# Substitutions in a minibinder against AP complex subunit sigma

Target, AP complex subunit sigma: MIKFVLMVNKMGQTRVSSYYDWMPIPERVALEAEVVRRCFSRSELQCSFFEFRGYKIIYRRYASLFFIVGVGVDSDDENELGVLEFIHCLVETLDKYFQSVCELDIMFNLEKTHFILDEMVLNGYICEGNRENVLKPLLLMDSSSHAGDSVFGSKSS

Starting minibinder, 90 residues: HLLTEEDAEELIDDVVRFAEKQGGNNPEMWKAIVDFFGGYSDEELEVILKQMEKSKNGRKLYLLLKAMFDAGVMSAKLVKFYLKALKIFN

In silico complex, binder last:
């Protein structure tokens, strides 16, 4: 079970957070600060996962962001490779939707970013791992908002 | 954490690309850019400024900042940054 997903910039500022297990706000703040500090201290040569305070932390650097996922160390259903595949799909989906995603796209489109994440993860379980299936409802909604415009090549967003 | 030259180059490219994807000037785009730069210290902004002199997108970022300045939509911090860039590009 995924416990949380974070998207954090290179300055340590959290741009997106989703918690799938209940946690008090002070605990979230403390956890995020420590996890981010650990991720920043690691070299690109180190493996992209570690253990911290009963979590396995799996992360990937992409597009000026850290994509960070926490799972319980005692989770029988979660492995590091499966979570890395999830992060890969999430990154590719964002990259496809925003046409080379960057931090500003996330900040400007927080609702769309959460929609994508919510299509992929339900109550901490990965329920959709296919980029095209994640994007289909979002692109359809965008098309309806633009009064019959094509889903690609449009000037509107 | 200190911004590297590589970080600053990516940041310049990201802002320019974000603005170009919006297809024109609008208040929500400018607010996002102001908020984005508001997250950087004066020291970090100096690193970005220095990198703008070398970056292929540095002049584009300068022109974007100029448009925002002329429209009166900058924070005090961003005005200070823009005025330093003005001296470099003129």
């Amino acid at each position: 079970m995924i416990k949380f997903v974070l998207m954090v910039n290179k300055m340590g500022q959290t741009r997106v957070s989703s918690y799938y297990d209940w946690m008090p706000i002070p605990e979230r703040v403390a956890l995020e600060a420590e996890v981010v500090r650990r991720c920043f201290s690691r070299s690109e040569l180190q493996c992209s996962f570690f253990e911290f305070r009963g979590y396995k932390i799996i992360y990937r650097r992409y597009a000026s962001l850290f994509f960070i996922v926490g799972v319980g160390v005692d989770s029988d259903d979660e492995n590091e490779l499966g979570v890395l595949e999830f992060i890969h799909c999430l990154v590719e989906t964002l990259d496809k939707y925003f046409q080379s995603v960057c931090e500003l796209d996330i900040m400007f489109n927080l609702e769309k970013t959460h929609f994508i994440l919510d299509e992929m993860v339900l109550n901490g379980y990965i329920c959709e791992g296919n980029r095209e299936n994640v994007l289909k409802p979002l692109l359809l909604m965008d098309s309806s908002s633009h009064a019959g415009d094509s889903v690609f090549g449009s000037k509107s967003s | 954490h200190l911004l590297t030259e590589e970080d600053a180059e990516e940041l310049i490219d990201d802002v320019v690309r974000f603005a170009e994807k919006q297809g024109g000037n609008n208040p929500e785009m400018w607010k996002a850019i102001v908020d984005f730069f508001g997250g950087y210290s004066d020291e970090e902004l100096e690193v970005i400024l220095k990198q703008m002199e070398k970056s292929k997108n540095g002049r584009k970022l300068y022109l974007l900042l100029k448009a925002m300045f002329d429209a009166g939509v900058m924070s005090a911090k961003l005005v200070k940054f823009y005025l330093k860039a003005l001296k470099i590009f003129n």

The site centred on a helical stretch of the target, where Leu104, Met107 and Phe108 offered a hydrophobic surface to the binder's first two helices. Beside it lay the target's Asp105 and the backbone from Phe98 to Ser100, while target loops carrying Lys10, Met11 and Ser64 formed another edge.

All structures and changes in binding described here were computed, not measured. Each mutant was compared with the parent sequence, meaning the best design up to that point.

## Helix 1 and the hydrophobic patch

The first mutant had isoleucine in place of Leu3, histidine in place of Glu10 and tyrosine in place of Arg17. Leu3 had rested on target Met11, Glu10 had made a salt bridge to target Lys10 and a hydrogen bond to target Ser64, and Arg17 had bonded to the target backbone at Ser100. Predicted binding deteriorated. The complex could not be modelled reliably, so lost polar contacts were only a plausible cause.

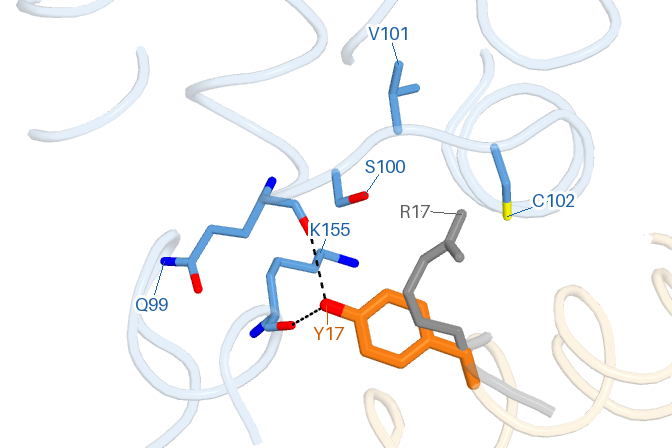
Tyrosine in place of Arg17 near target Gln99, Ser100 and Val101, with the old side chain gray, the new one orange and target residues blue. The close-ups each come from a single predicted structure, whose polar contacts are dashed; the description keeps to bonds found in a majority of the models.

Next came glutamate in place of Asp14, tyrosine in place of Phe18 and asparagine in place of Asp35. Asp14 had hydrogen-bonded to target Ser64 and touched target Cys102, Phe18 had lain against target Leu104, Asp105 and Phe108, and Asp35 had grazed target Met107. The modelled grip loosened greatly, and the binder's placement became uncertain. Burying a hydroxyl at position 18 may have been costly, though that substitution was not isolated.

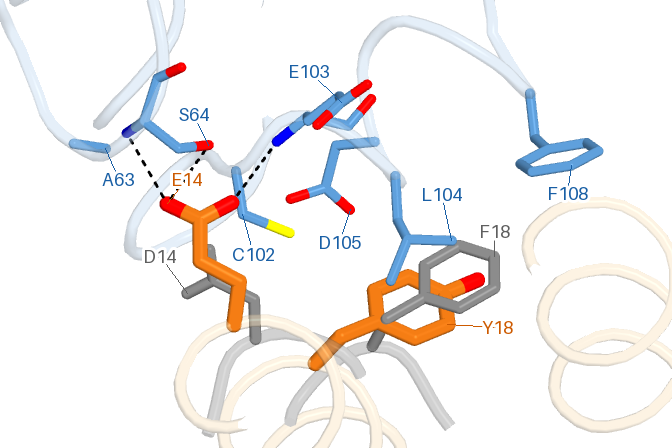
Glutamate in place of Asp14 and tyrosine in place of Phe18, near target Ser64, Cys102, Leu104 and Phe108.

Another mutant combined phenylalanine in place of Leu3, isoleucine in place of Phe18 and tryptophan in place of Phe36, a helix 2 residue that had covered target Glu103, Leu104 and Met107. These substitutions were predicted to weaken binding severely. No dependable structure emerged, but all three stayed hydrophobic, suggesting that shape mattered as well as greasiness.

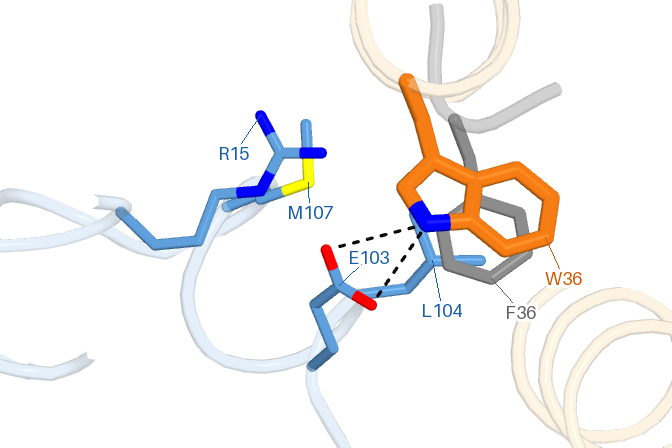
Tryptophan in place of Phe36, near target Glu103, Leu104 and Met107.

Alanine went in place of Met29, which had only brushed target Phe108 from helix 2. This helped predicted binding, and the mutant became the parent sequence. Ala29 sat against that ring, although binder Leu3 lost its contact with target Met11. The small side chain probably let the helix settle closer to the patch.

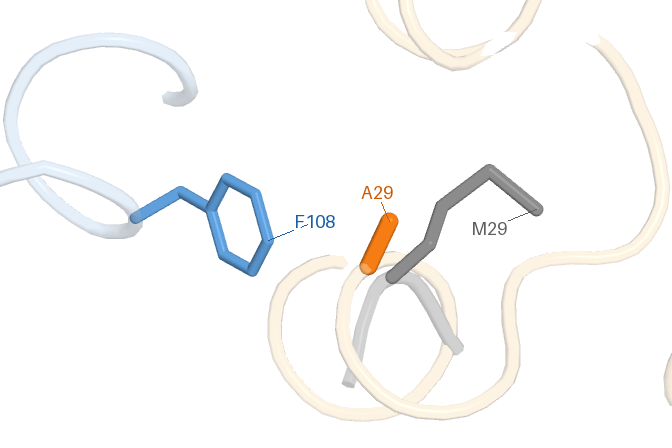
Alanine in place of Met29, beside target Phe108.

## The polar edges and the neighbouring aromatics

In helix 1, phenylalanine went in place of Lys21, which had hydrogen-bonded to the target backbone at Phe98, Gln99 and Ser100 and formed a salt bridge with target Asp105. With it installed, the design was expected to be a far inferior binder. The ring merely skimmed target Phe98 and Gln99, and binder Arg17 lost its backbone bond too. The likely reason was that a phenyl ring offers neither charge nor hydrogen-bond donors.

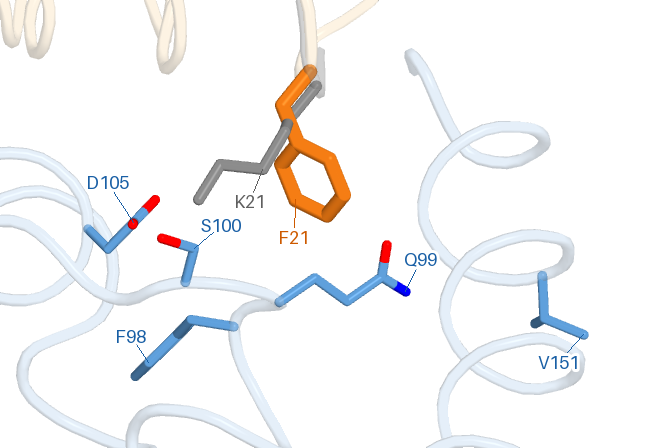
Phenylalanine in place of Lys21, near target Phe98, Gln99, Ser100 and Asp105.

The next mutant carried lysine in place of Glu28, histidine in place of Phe36 and asparagine in place of Tyr40. Glu28 had touched target Phe108, Phe36 had covered the patch, and Tyr40 had reached target Met11 from a loop. Computed binding deteriorated sharply. With no trustworthy model of the complex, the loss of hydrophobic surface at positions 36 and 40 remained a tentative explanation.

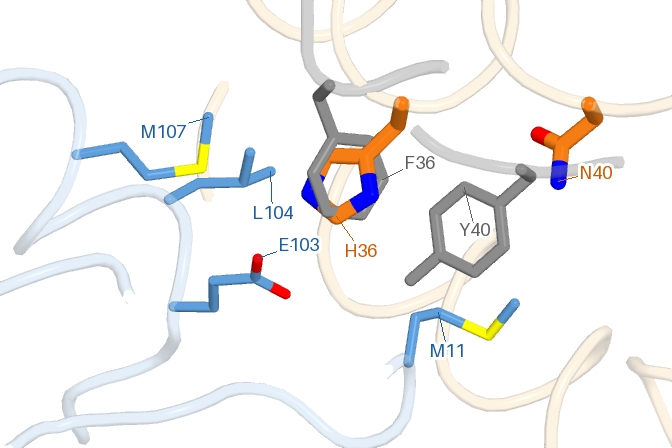
Histidine in place of Phe36 and asparagine in place of Tyr40, near target Met11, Leu104 and Met107.

Tyrosine was tried in place of Glu10, which in this parent paired with target Lys10 and leaned on target Ser64. The predicted grip loosened. Tyr10 hardly reached the lysine, and the salt bridge was gone. Together with the earlier histidine-containing mutant, this suggested that the position needed its negative charge.

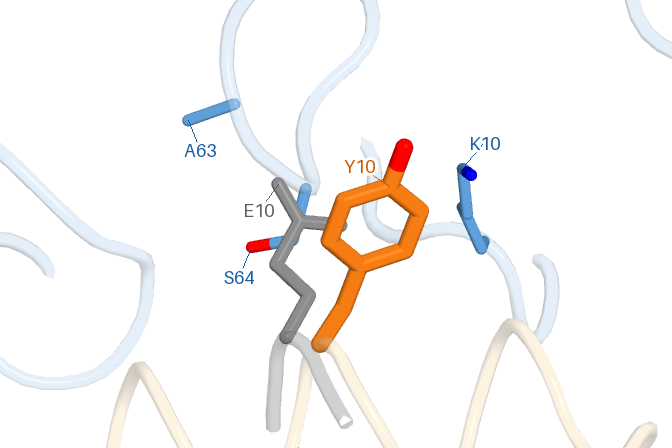
Tyrosine in place of Glu10, near target Lys10, Ala63 and Ser64.

Methionine then went in place of Phe18, the ring lying against target Leu104, Asp105 and Phe108. This alone was predicted to weaken binding greatly, and no reliable bound arrangement was found. A flexible chain presumably could not replace a broad, flat ring, consistent with the poor showing of the mutants carrying isoleucine or the more polar tyrosine here.

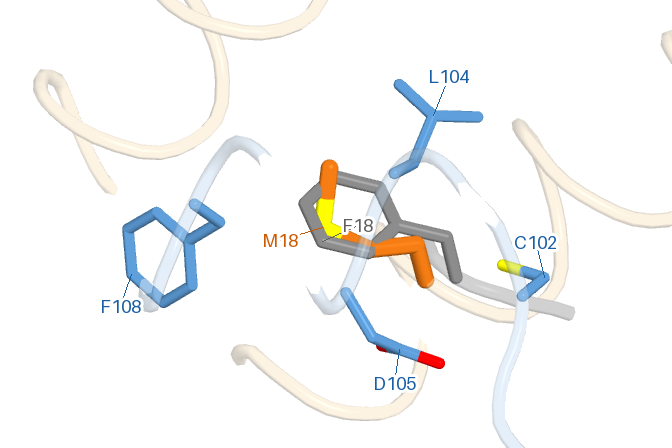
Methionine in place of Phe18, near target Leu104, Asp105 and Phe108.

## Around target Asp105 and Phe108

Alanine was put in place of Pro27, early in helix 2, where there had been no lasting contact with the target. It neither helped nor hurt predicted binding appreciably and was not kept. Ala27 also stayed clear of the target, which probably explained the indifference.

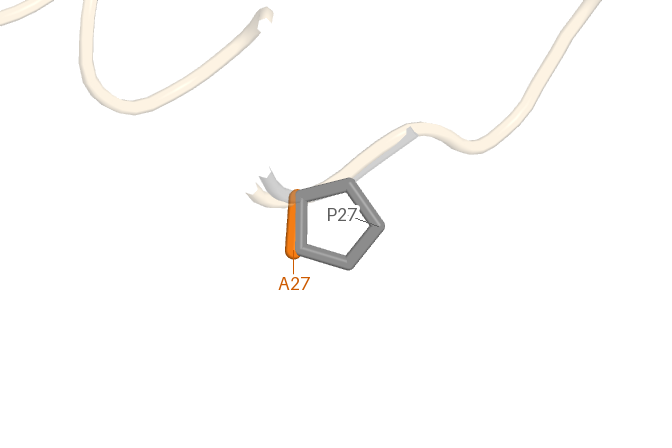
Alanine in place of Pro27, with no target residue close enough to draw.

Serine went in place of Lys21, the partner of target Asp105 and the nearby backbone. The result was modelled as a much poorer binder. Ser21 made none of those bonds and only grazed target Lys155. Polarity alone apparently did not suffice without lysine's reach and charge.

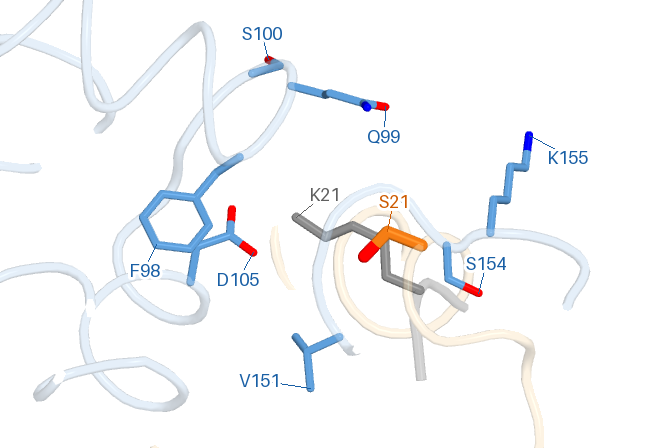
Serine in place of Lys21, near target Phe98, Ser100, Asp105 and Lys155.

Isoleucine was tried in place of Glu28, which had rested against target Phe108. Predicted binding declined. Ile28 still met the ring, and binder Arg17 even gained a hydrogen bond to target Ser100, so the contacts did not explain the loss.

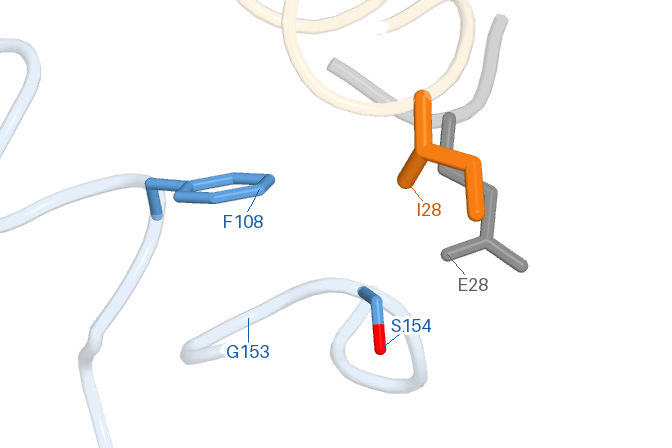
Isoleucine in place of Glu28, near target Phe108, Gly153 and Ser154.

## Over target Leu104 and Met107

One mutant joined tyrosine in place of Val15, tyrosine in place of Phe18 and leucine in place of Asp35. Val15 and Phe18 had both pressed on target Leu104, while Asp35 had lain at the fringe of target Met107. The computed grip loosened drastically. The binder could not be placed with confidence, but two larger, more polar side chains may have crowded the patch.

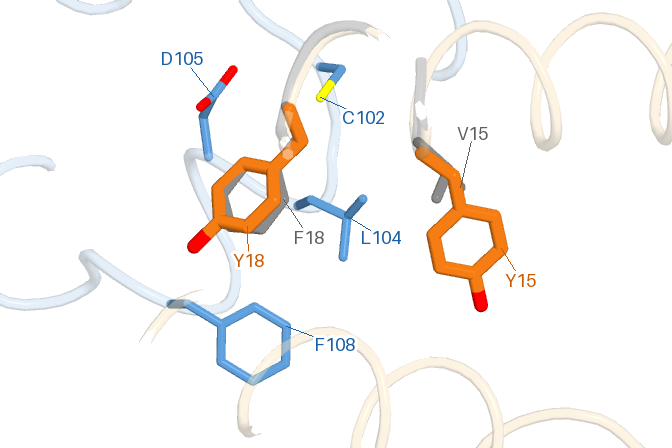
Tyrosines in place of Val15 and Phe18, near target Cys102, Leu104, Asp105 and Phe108.

Methionine in place of Asp14 came with arginine in place of Lys21 and alanine in place of Ile33. Asp14 had touched target Cys102, Lys21 had held its polar network, and Ile33 had met target Leu104. The set was predicted to weaken binding greatly. Met14 spread across target Cys102, Glu103 and Leu104, and binder Leu3 and Phe18 gained contacts with target Met11 and Cys102, respectively. However, Arg21 kept the salt bridge without the backbone bonds, Ala33 scarcely reached target Leu104, and binder Gln22 left target Phe108. Losing the backbone bonds fitted the other results at position 21, though the blame could have been shared.

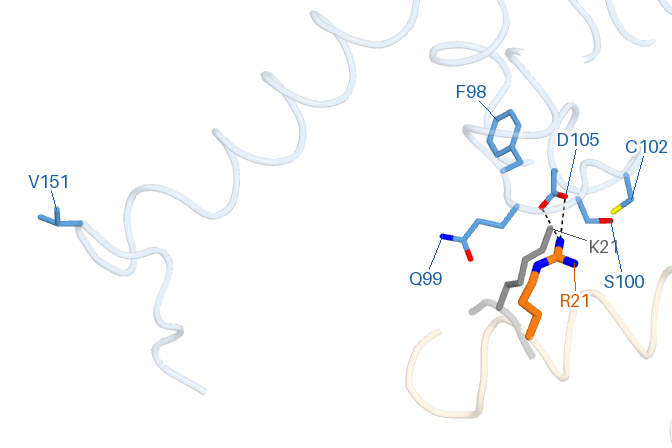
Arginine in place of Lys21, near target Phe98, Gln99, Ser100 and Asp105.

The next mutant had valine in place of Ala32, glutamate in place of Asp35 and leucine in place of Val79. Ala32 had touched target Phe108, Asp35 had grazed target Met107, and Val79, in helix 5, had made no persistent target contact. The combination helped predicted binding and became the parent sequence. Val32 spanned target Met107 and Phe108, Glu35 lay against that methionine, and Leu79 stayed off the interface. Fuller coverage of the methionine was the likely benefit, though no substitution could be credited alone.

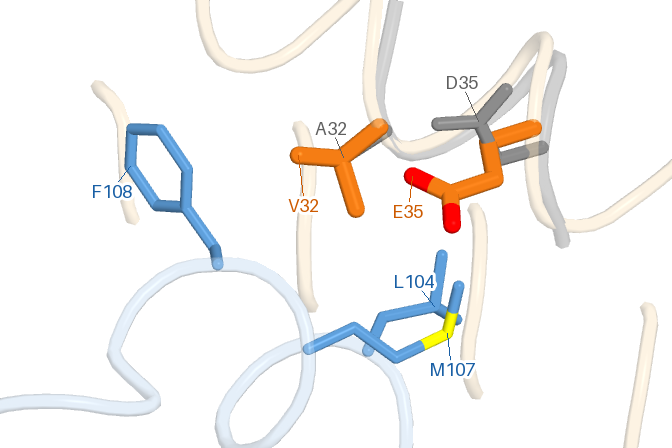
Valine in place of Ala32 and glutamate in place of Asp35, near target Leu104, Met107 and Phe108.

Aspartates then went in place of Glu28 and Glu35, with tyrosine in place of Phe69. The glutamates had contacted target Phe108 and Met107, respectively, while Phe69, in helix 4, had no stable partner on the target. The design was expected to be a roughly equivalent binder and was not carried forward. Asp28 kept its contact, Asp35 largely withdrew, and Tyr69 remained uninvolved, suggesting that the length of these acids mattered little.

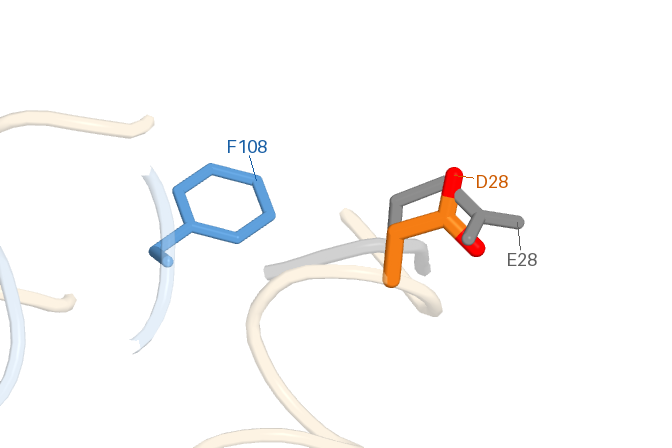
Aspartate in place of Glu28, beside target Phe108.

Aspartate was also tried alone in place of Glu35, the neighbour of target Met107. Predicted binding held about steady, and the parent sequence stayed. Asp35 only brushed the methionine, so the earlier gain probably owed little to glutamate. Valine at position 32 was the likelier source, although it was never separated from Leu79.

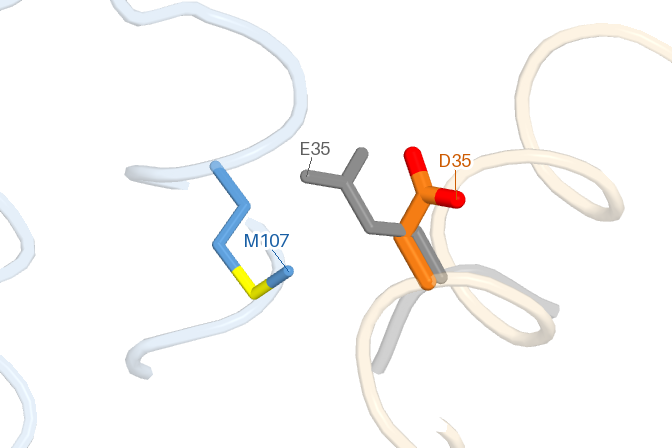
Aspartate in place of Glu35, beside target Met107.

## The whole interface

The best design carried alanine in place of Met29, valine in place of Ala32, glutamate in place of Asp35 and leucine in place of Val79, and was predicted to bind far better than the start.

Its sequence: HLLTEEDAEELIDDVVRFAEKQGGNNPEAWKVIVEFFGGYSDEELEVILKQMEKSKNGRKLYLLLKAMFDAGVMSAKLLKFYLKALKIFN

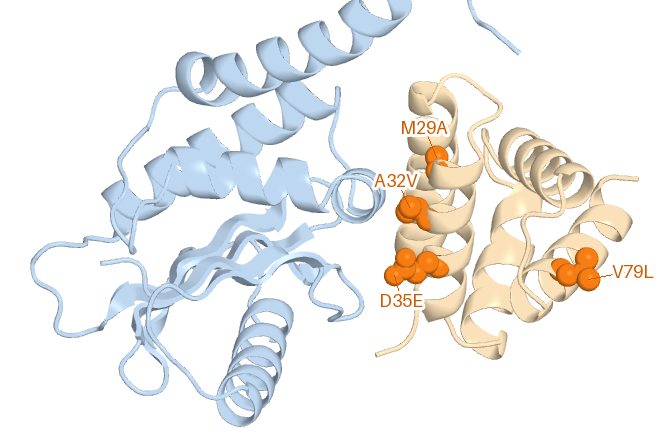
The whole final complex, with the target pale blue, the binder pale orange and side chains that differ from the start as orange spheres.

The predictions favored a closely fitted hydrophobic face over target Leu104, Met107 and Phe108. On the binder, that meant phenylalanines at 18 and 36, valine at 15, a small residue at 29 and probably valine at 32. They also favored lysine at 21, bonding to both target Asp105 and the backbone from Phe98 to Ser100, and an acid at 10 facing target Lys10. In the confidently modelled final complex, binder Asp7 shared that lysine, while binder Asp14, Gly39 and Tyr40 met target Ser64, Gln13 and Met11, respectively.

Either acid was tolerated at binder positions 28 and 35. The changes to avoid were replacing Phe18 or Lys21, removing the charge at 10, and putting isoleucine at 28. Substitutions at Val15, Ile33 and Phe36 also looked risky, although they were seen only in combinations.